The target was the bacterial large ribosomal subunit protein bL21.

Target sequence: MYAVIQNGGKQYRVAPGDVIRVEKLEAAEGQTVDLNPVLMVSDDQGARVGNPVLAGASVTAKVKSHGRADKIKIFKMRRRKHYRKTQGHRQYYTELEITGIK

Starting nanobody, numbered sequentially along the chain: EVQLVESGGGLVQPGGSLRLSCAASGSISSALLLAWYRQAPGKGRELVAGIFRDGFPIYADSVKGRFTISRDNAKNTLYLQMNSLRPEDTAVYYCAFIRLREEGPGLEYYWGQGTLVTVSS

In silico complex, binder last:
């Protein structure tokens, strides 16, 4: 069983229990959120693919944490490097655990 | 924008095999899902098999173990190997290129013209 969801112009193929990182959501840790739109669901009843979306389907997730992607680049003090290494545009993300697909 | 041409349909006895091909006019690498759908007389179009960009395949329960989907990115071609064919498999088979819409959420579809598969009763 799995679903495909769209978030931030990206798609994610997910199953219950999976952990994914998406663009930051304004939900608190521990909060359950609905992920939309759902593009596709595959379960024991077969596969349904949206045209353009699968409006009757839902995917739920629990917020595990929030983080910042630019923190993972280990950017040393550059001497005079052309700059854009530590550029603060790096996006924050939300880590989600998929809890249900319907 | 993408044009799709199916081939390989025909008349076959129950238990027989056919291989369908779908040639694309452009790169298939941007598709989220390449798929075969079929439509029997008087019925709606249904998903038969699909294959994701990463090669993960999906199948309708009615064809699992009998049909195999595959893709050749270098040739921009999608295949469906159909074995152990049954009269219930009689339908027009359509190739579909399915991708994320450039504007707005959701998917968009590009369809081929279809190829008829008849499994004699």
């Amino acid at each position: 069983m799995y679903a495909v969801i769209q978030n931030g112009g990206k798609q994610y193929r997910v199953a219950p229990g999976d952990v994914i990182r998406v663009e930051k959501l304004e939900a608190a840790e521990g909060q359950t959120v609905d992920l939309n739109p759902v593009l596709m669901v595959s379960d024991d009843q077969g596969a349904r693919v949206g045209n353009p979306v699968l409006a009757g389907a839902s995917v739920t997730a629990k917020v595990k944490s929030h983080g910042r992607a630019d923190k993972i680049k280990i950017f040393k003090m550059r001497r005079r490097k052309h700059y854009r290494k530590t550029q603060g545009h790096r996006q924050y993300y939300t880590e989600l655990e998929i809890t249900g697909i319907k | 924008e993408v044009q799709l041409v199916e081939s390989g349909g025909g008349l076959v006895q129950p238990g027989g095999s056919l291989r369908l091909s779908c040639a694309a006019s452009g790169s298939i690498s941007s598709a989220l899902l390449l798929a075969w759908y079929r439509q029997a007389p008087g019925k709606g179009r249904e998903l038969v098999a699909g294959i994701f960009r990463d090669g993960f395949p999906i199948y309708a329960d009615s064809v699992k173990g009998r049909f195999t989907i595959s893709r050749d990115n270098a040739k921009n071609t999608l295949y469906l190997q159909m074995n152990s064919l049954r009269p219930e498999d009689t339908a027009v088979y359509y190739c579909a290129f399915i991708r994320l819409r450039e504007e707005g959420p959701g998917l968009e579809y590009y369809w081929g013209q279809g190829t008829l598969v008849t499994v004699s009763s």

All structures and changes in binding were computed, not measured.

The first variant was Leu107Phe, in the binder's CDR3. Leu107 had rested against target Leu39 and shared a backbone hydrogen bond with target Pro52. Under this swap, predicted binding was far worse than for the starting design, which stayed the parent (the best design so far). No reliable complex emerged; perhaps the ring was too bulky for the site.

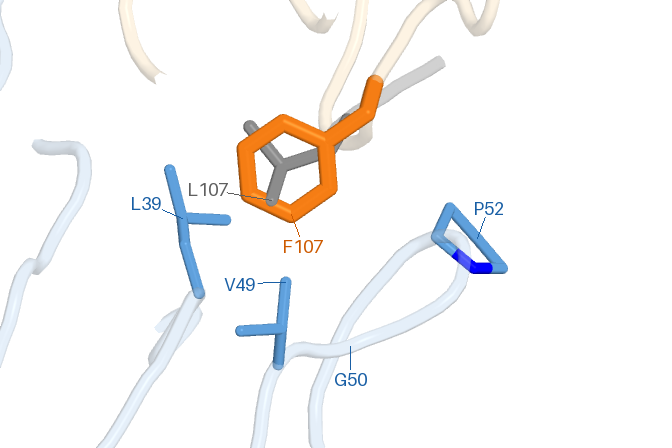
Leu107Phe beside target Leu39, Val49, Gly50 and Pro52, with the old side chain gray, the new one orange and target residues blue. These views use one predicted model apiece and draw its polar contacts as dashes; only those that persist from model to model count as bonds in the text.

Leu32Gln/Leu107Phe paired that swap with one in CDR1, where Leu32 had touched target Gln11. Carrying both, the binder was predicted to bind far worse than the parent. Its placement was uncertain, and since Leu107Phe had done as much alone, the glutamine could not be judged.

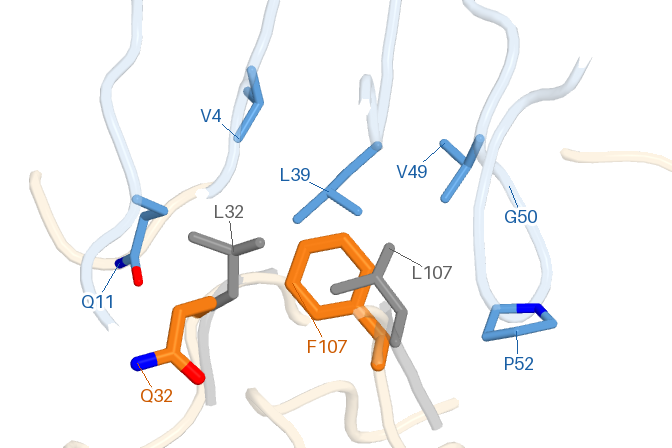
Leu32Gln/Leu107Phe with target Val4, Gln11, Leu39 and Pro52.

Leu32Arg was tried alone, replacing the leucine against target Gln11; modelled binding dropped sharply. No dependable pose was found, but a long, charged side chain may have suited the nearby hydrophobic surface poorly.

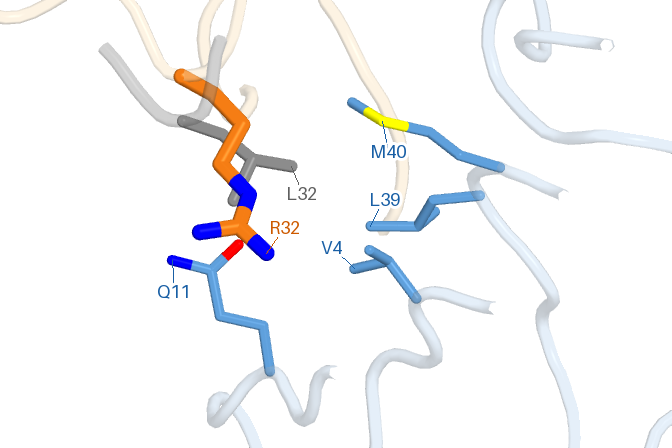
Leu32Arg with target Val4, Gln11, Leu39 and Met40.

Leu32Phe/Tyr109Phe changed the same leucine along with CDR3 Tyr109, which had lain against target Gly50 and Asn51 and hydrogen-bonded to the Gly50 backbone. Under this pair, predicted binding was better, and the variant became the parent. Phe32 reached target Val4, Leu39 and Met40, while Phe109 met target Val49 and Asn51. Burying more hydrophobic surface probably outweighed the lost hydrogen bond, though neither swap was tested alone.

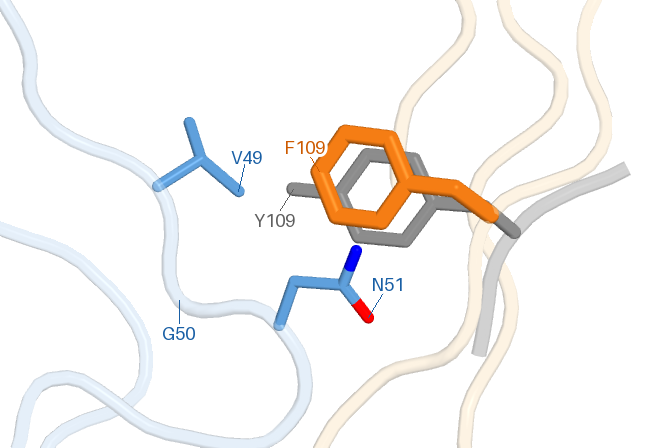
Tyr109Phe with target Val49, Gly50 and Asn51.

Leu107Asn put an amide in place of the leucine on target Leu39. With it, the binder was expected to bind worse than the parent. Asn107 kept the Leu39 contact and the bond to target Pro52, and added hydrogen bonds to the backbones of target Leu39 and Gly50. These may not have repaid the cost of stripping water from the amide.

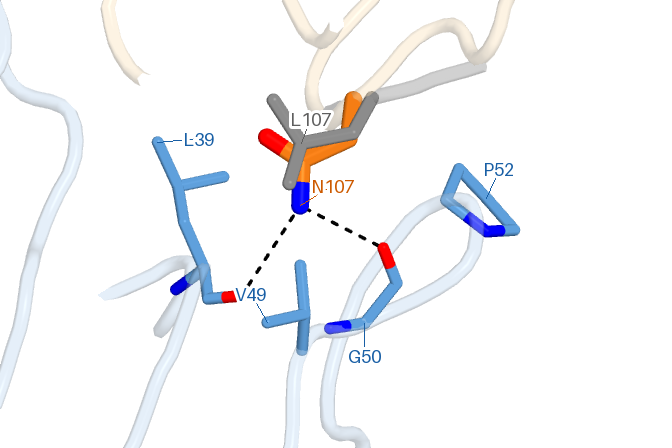
Leu107Asn with target Leu39, Val49, Gly50 and Pro52.

Ile58Phe was tried in CDR2, where isoleucine had only grazed target Tyr2, Met40 and Ala47; binding rose, per the model, and the swap was carried forward. Phe58 settled against Met40 and Ala47, suggesting that the larger side chain closed a gap.

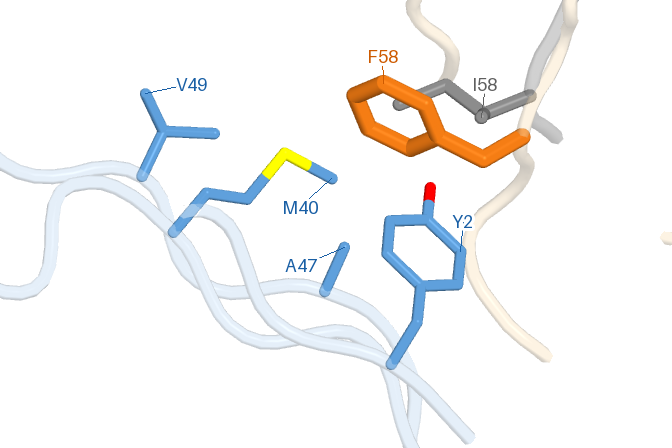
Ile58Phe with target Tyr2, Met40, Ala47 and Val49.

Phe52Leu/Phe56Leu removed two CDR2 rings. Both had contacted target Tyr2 and Arg13, and Phe52 also target Val4 and Met40. Under these swaps, predicted binding was essentially unaffected, and the parent stayed. Both leucines still reached Tyr2 and Arg13, and binder Phe32 picked up target Leu39 and Met40, possibly offsetting the shorter reach of Leu52.

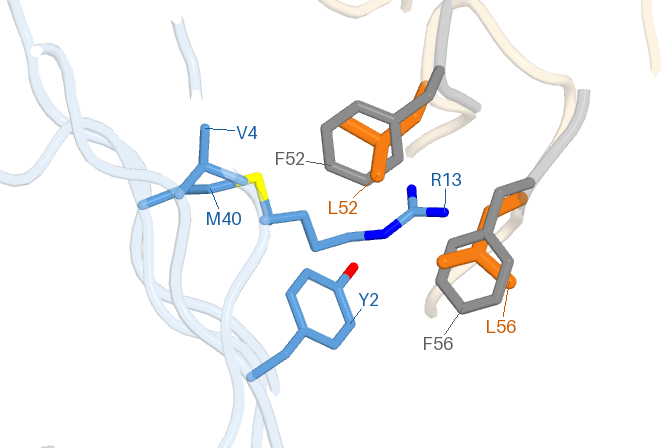
Phe52Leu/Phe56Leu with target Tyr2, Val4, Arg13 and Met40.

Leu100Phe/Phe109Leu altered CDR3, where Leu100 had touched target Gln11, and Phe109 target Val49 and Asn51. Carrying the pair, the binder was predicted to bind far worse than the parent. Phe100 added target Leu39, but Leu109 kept only Asn51, and binder Leu33 also lost Val49. Uncovering that valine may have mattered, although the two swaps' effects could not be separated.

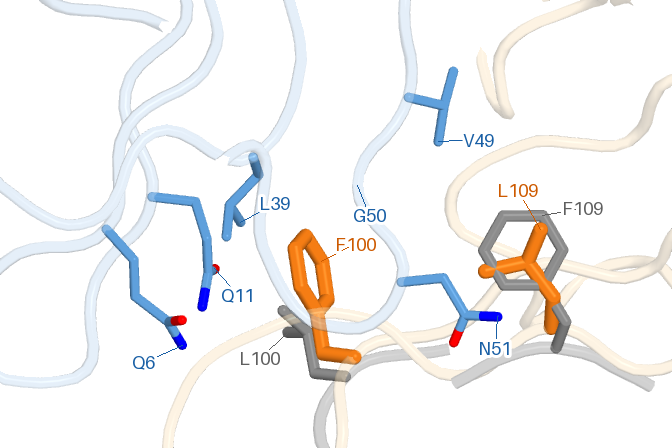
Leu100Phe/Phe109Leu with target Gln11, Leu39, Val49 and Asn51.

Glu108Tyr was tried at a CDR3 residue that had just brushed target Asn51; modelled binding held about steady, and the swap was not kept. Tyr108 made no lasting contact, so this side chain probably contributed little.

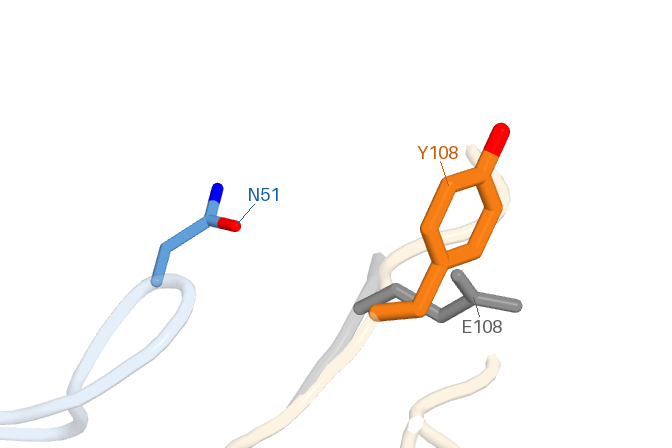
Glu108Tyr with target Asn51.

Phe52Ser/Arg101Tyr replaced the ring on target Tyr2, Val4, Arg13 and Met40, and a CDR3 arginine that had scarcely reached target Pro52. Under the pair, computed binding was worse. Tyr101 leaned on Pro52, but Ser52 retained only a glancing contact with Arg13. Losing hydrophobic bulk at binder position 52 was the likelier cause, though it was not isolated.

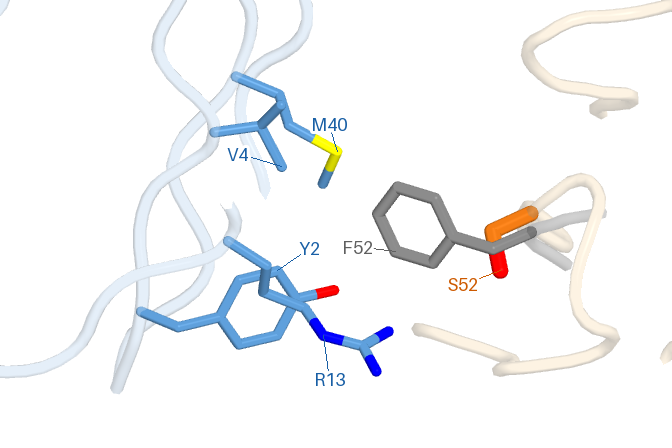
Phe52Ser with target Tyr2, Val4, Arg13 and Met40.

Phe58Tyr/Gly106Gln changed the ring on target Met40 and Ala47, and the CDR3 glycine whose backbone had hydrogen-bonded to target Gln6. With both, the binder was expected to bind far worse than the parent. It could not be placed with confidence. The loop may have needed glycine's flexibility, or the added hydroxyl may have fitted badly.

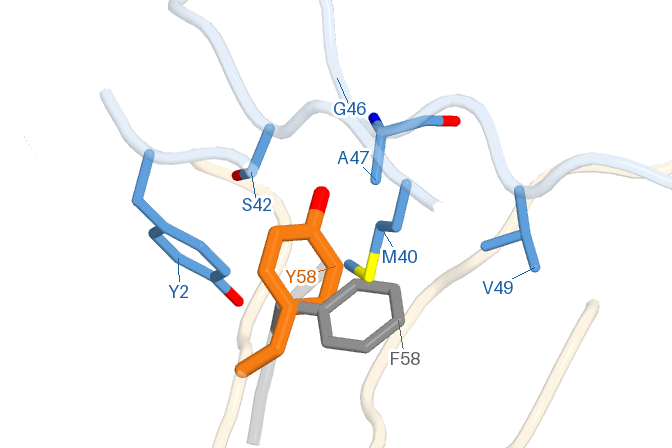
Phe58Tyr with target Tyr2, Met40, Ser42 and Ala47.

Ile98Val was tried at a CDR3 residue in marginal contact with target Val49; binding hardly moved, per the model, and the parent was retained. Val98 had no persistent contact, and presumably there had been little to lose.

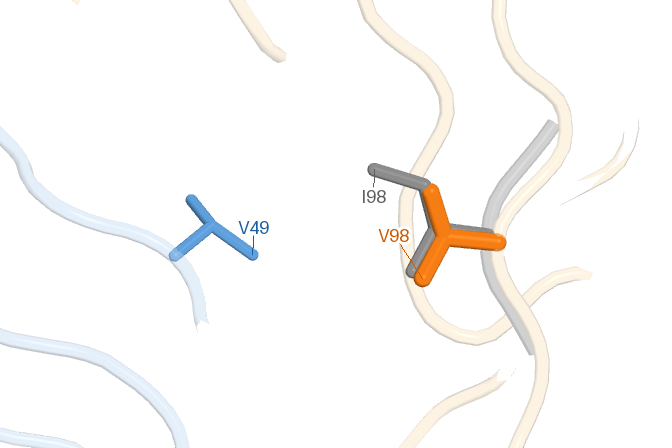
Ile98Val with target Val49.

Phe32Tyr added a hydroxyl to the CDR1 ring, which in this parent sat against target Val4 and Gln11. Under this swap, predicted binding was about the same, so Phe32 stayed. Tyr32 kept both contacts, suggesting that either aromatic ring could serve.

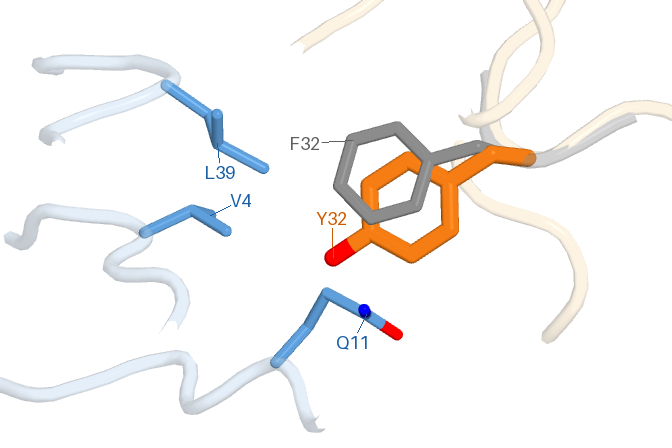
Phe32Tyr with target Val4, Gln11 and Leu39.

Phe58Asp exchanged the CDR2 ring on target Met40 and Ala47 for a short acid. Carrying it, the binder was predicted to bind better than the parent and took its place. Asp58 hydrogen-bonded to target Tyr2 and Ser42 and pressed against that tyrosine, while binder Leu33 gained target Met40. The carboxylate probably suited these two hydroxyl-bearing residues, offering bonds that neither isoleucine nor phenylalanine could make.

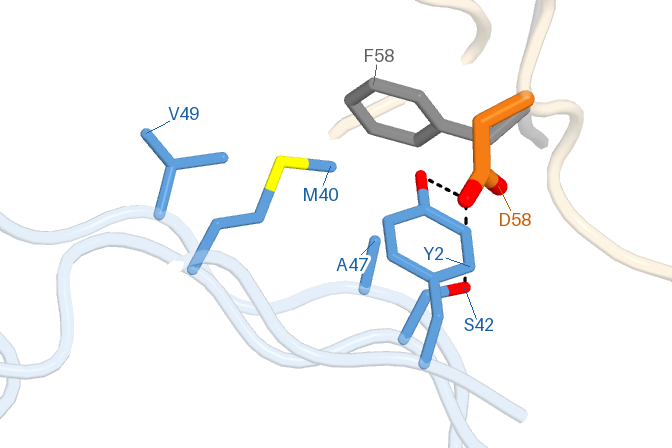
Phe58Asp with target Tyr2, Met40, Ser42 and Ala47.

Pro105Asn was tried in CDR3, where the proline had rested on target Pro37; modelled binding stayed roughly level, and the parent was unchanged. Asn105 kept Pro37 and also touched target Gln6, so proline's rigidity appeared dispensable.

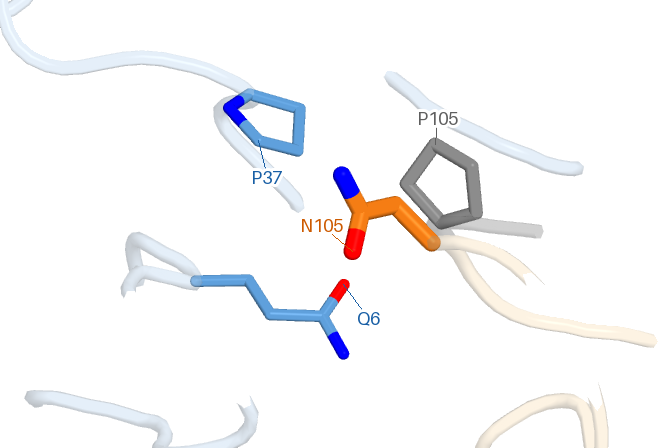
Pro105Asn with target Gln6 and Pro37.

Leu100Thr made the CDR3 side chain on target Gln11 smaller and more polar. Under this swap, computed binding was largely unaffected, and Leu100 remained. Thr100 still met Gln11, a polar partner that apparently did not require a large hydrophobic neighbor.

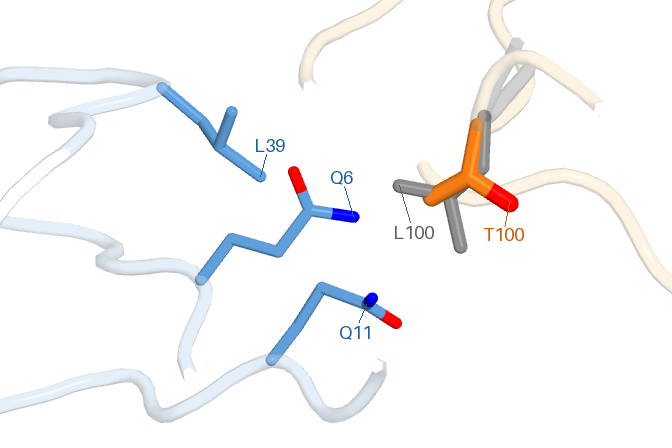
Leu100Thr with target Gln6, Gln11 and Leu39.

Leu107Asn was repeated on the Asp58 parent, whose leucine still contacted target Leu39 and bonded to target Pro52. With asparagine, the binder was predicted to bind worse than the parent. Asn107 again added hydrogen bonds to the backbones of target Leu39 and Gly50, while binder Phe32 lost target Val4 and binder Leu100 lost target Gln11. The site seemed to prefer nonpolar packing to extra hydrogen bonds.

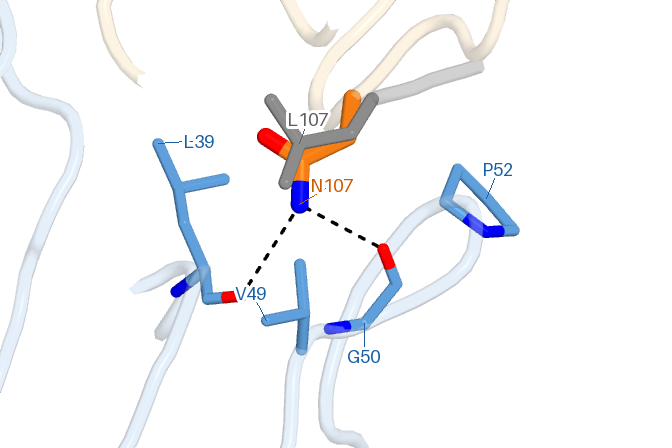
Leu107Asn with target Leu39, Val49, Gly50 and Pro52.

Asp54Asn/Asp58Gly was tried in CDR2, where Asp54 had formed a salt bridge with target Arg13 and Asp58 had bonded to target Tyr2 and Ser42; binding fell steeply, per the model. Neither replacement held a stable contact, and binder Phe52 lost target Val4 and Arg13. Removing both polar anchors probably loosened the loop, with each swap's share unknown.

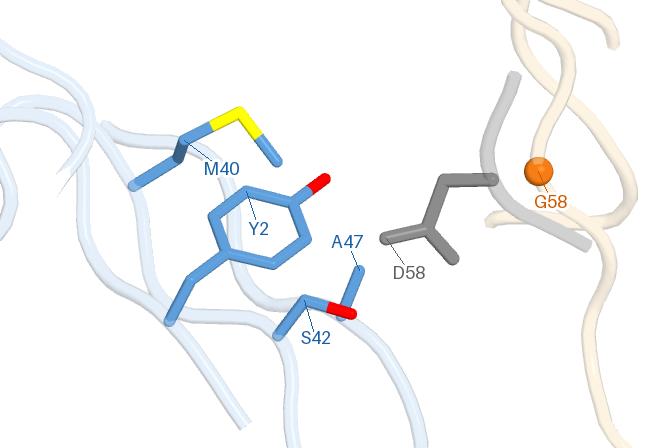
Asp58Gly with target Tyr2, Met40, Ser42 and Ala47.

Phe32Asp/Leu107Phe replaced the ring on target Val4 and Leu39, and the leucine that had also touched Leu39. Under this pair, predicted binding was far worse, and no trustworthy pose resulted. A charge against hydrophobic residues was plausibly costly, but Leu107Phe alone had already been damaging.

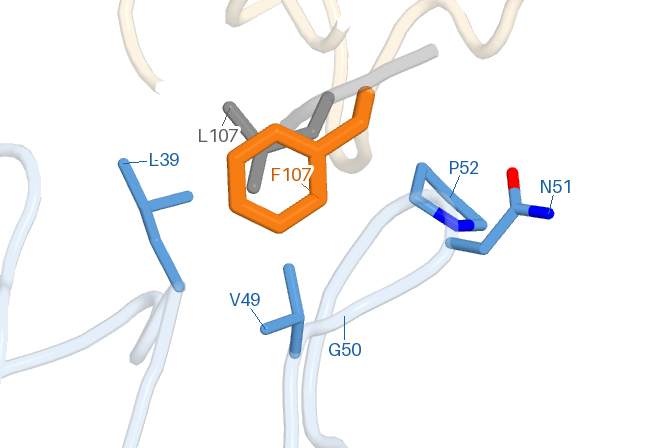
Leu107Phe, with the variant laid onto the parent's pose, beside target Leu39, Val49, Gly50, Asn51 and Pro52.

The best design carried Leu32Phe/Ile58Asp/Tyr109Phe. It was predicted to bind far better than the start, with a confidently modelled interface.

Its sequence: EVQLVESGGGLVQPGGSLRLSCAASGSISSAFLLAWYRQAPGKGRELVAGIFRDGFPDYADSVKGRFTISRDNAKNTLYLQMNSLRPEDTAVYYCAFIRLREEGPGLEFYWGQGTLVTVSS

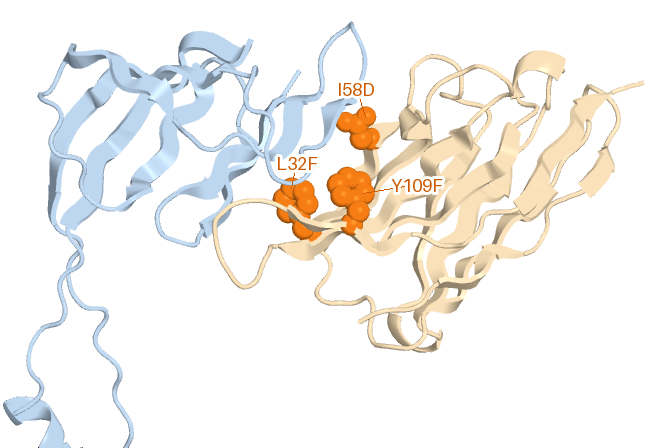
The whole final complex, with the target pale blue, the binder pale orange and side chains that differ from the start as orange spheres.

The predictions favored a binder that covered target Val4, Leu39, Met40 and Val49 with hydrophobic side chains: an aromatic ring at binder position 32, leucine at 107 and phenylalanine at 109. Binder positions 52 and 56, against target Tyr2 and Arg13, accepted a pair of either phenylalanines or leucines. The favored polar contacts were binder Asp58 with target Tyr2 and Ser42 and, on less direct evidence, binder Asp54 with target Arg13, alongside backbone bonds from binder Gly106 and Leu107 to target Gln6 and Pro52. Binder positions 98, 100, 105 and 108 each tolerated the single swap tried there.

The predictions disfavored arginine at binder position 32 and phenylalanine or asparagine at 107. Paired swaps also suggested caution about shrinking binder residue 52 to serine, removing the ring at 109, replacing Gly106 or giving up both Asp54 and Asp58.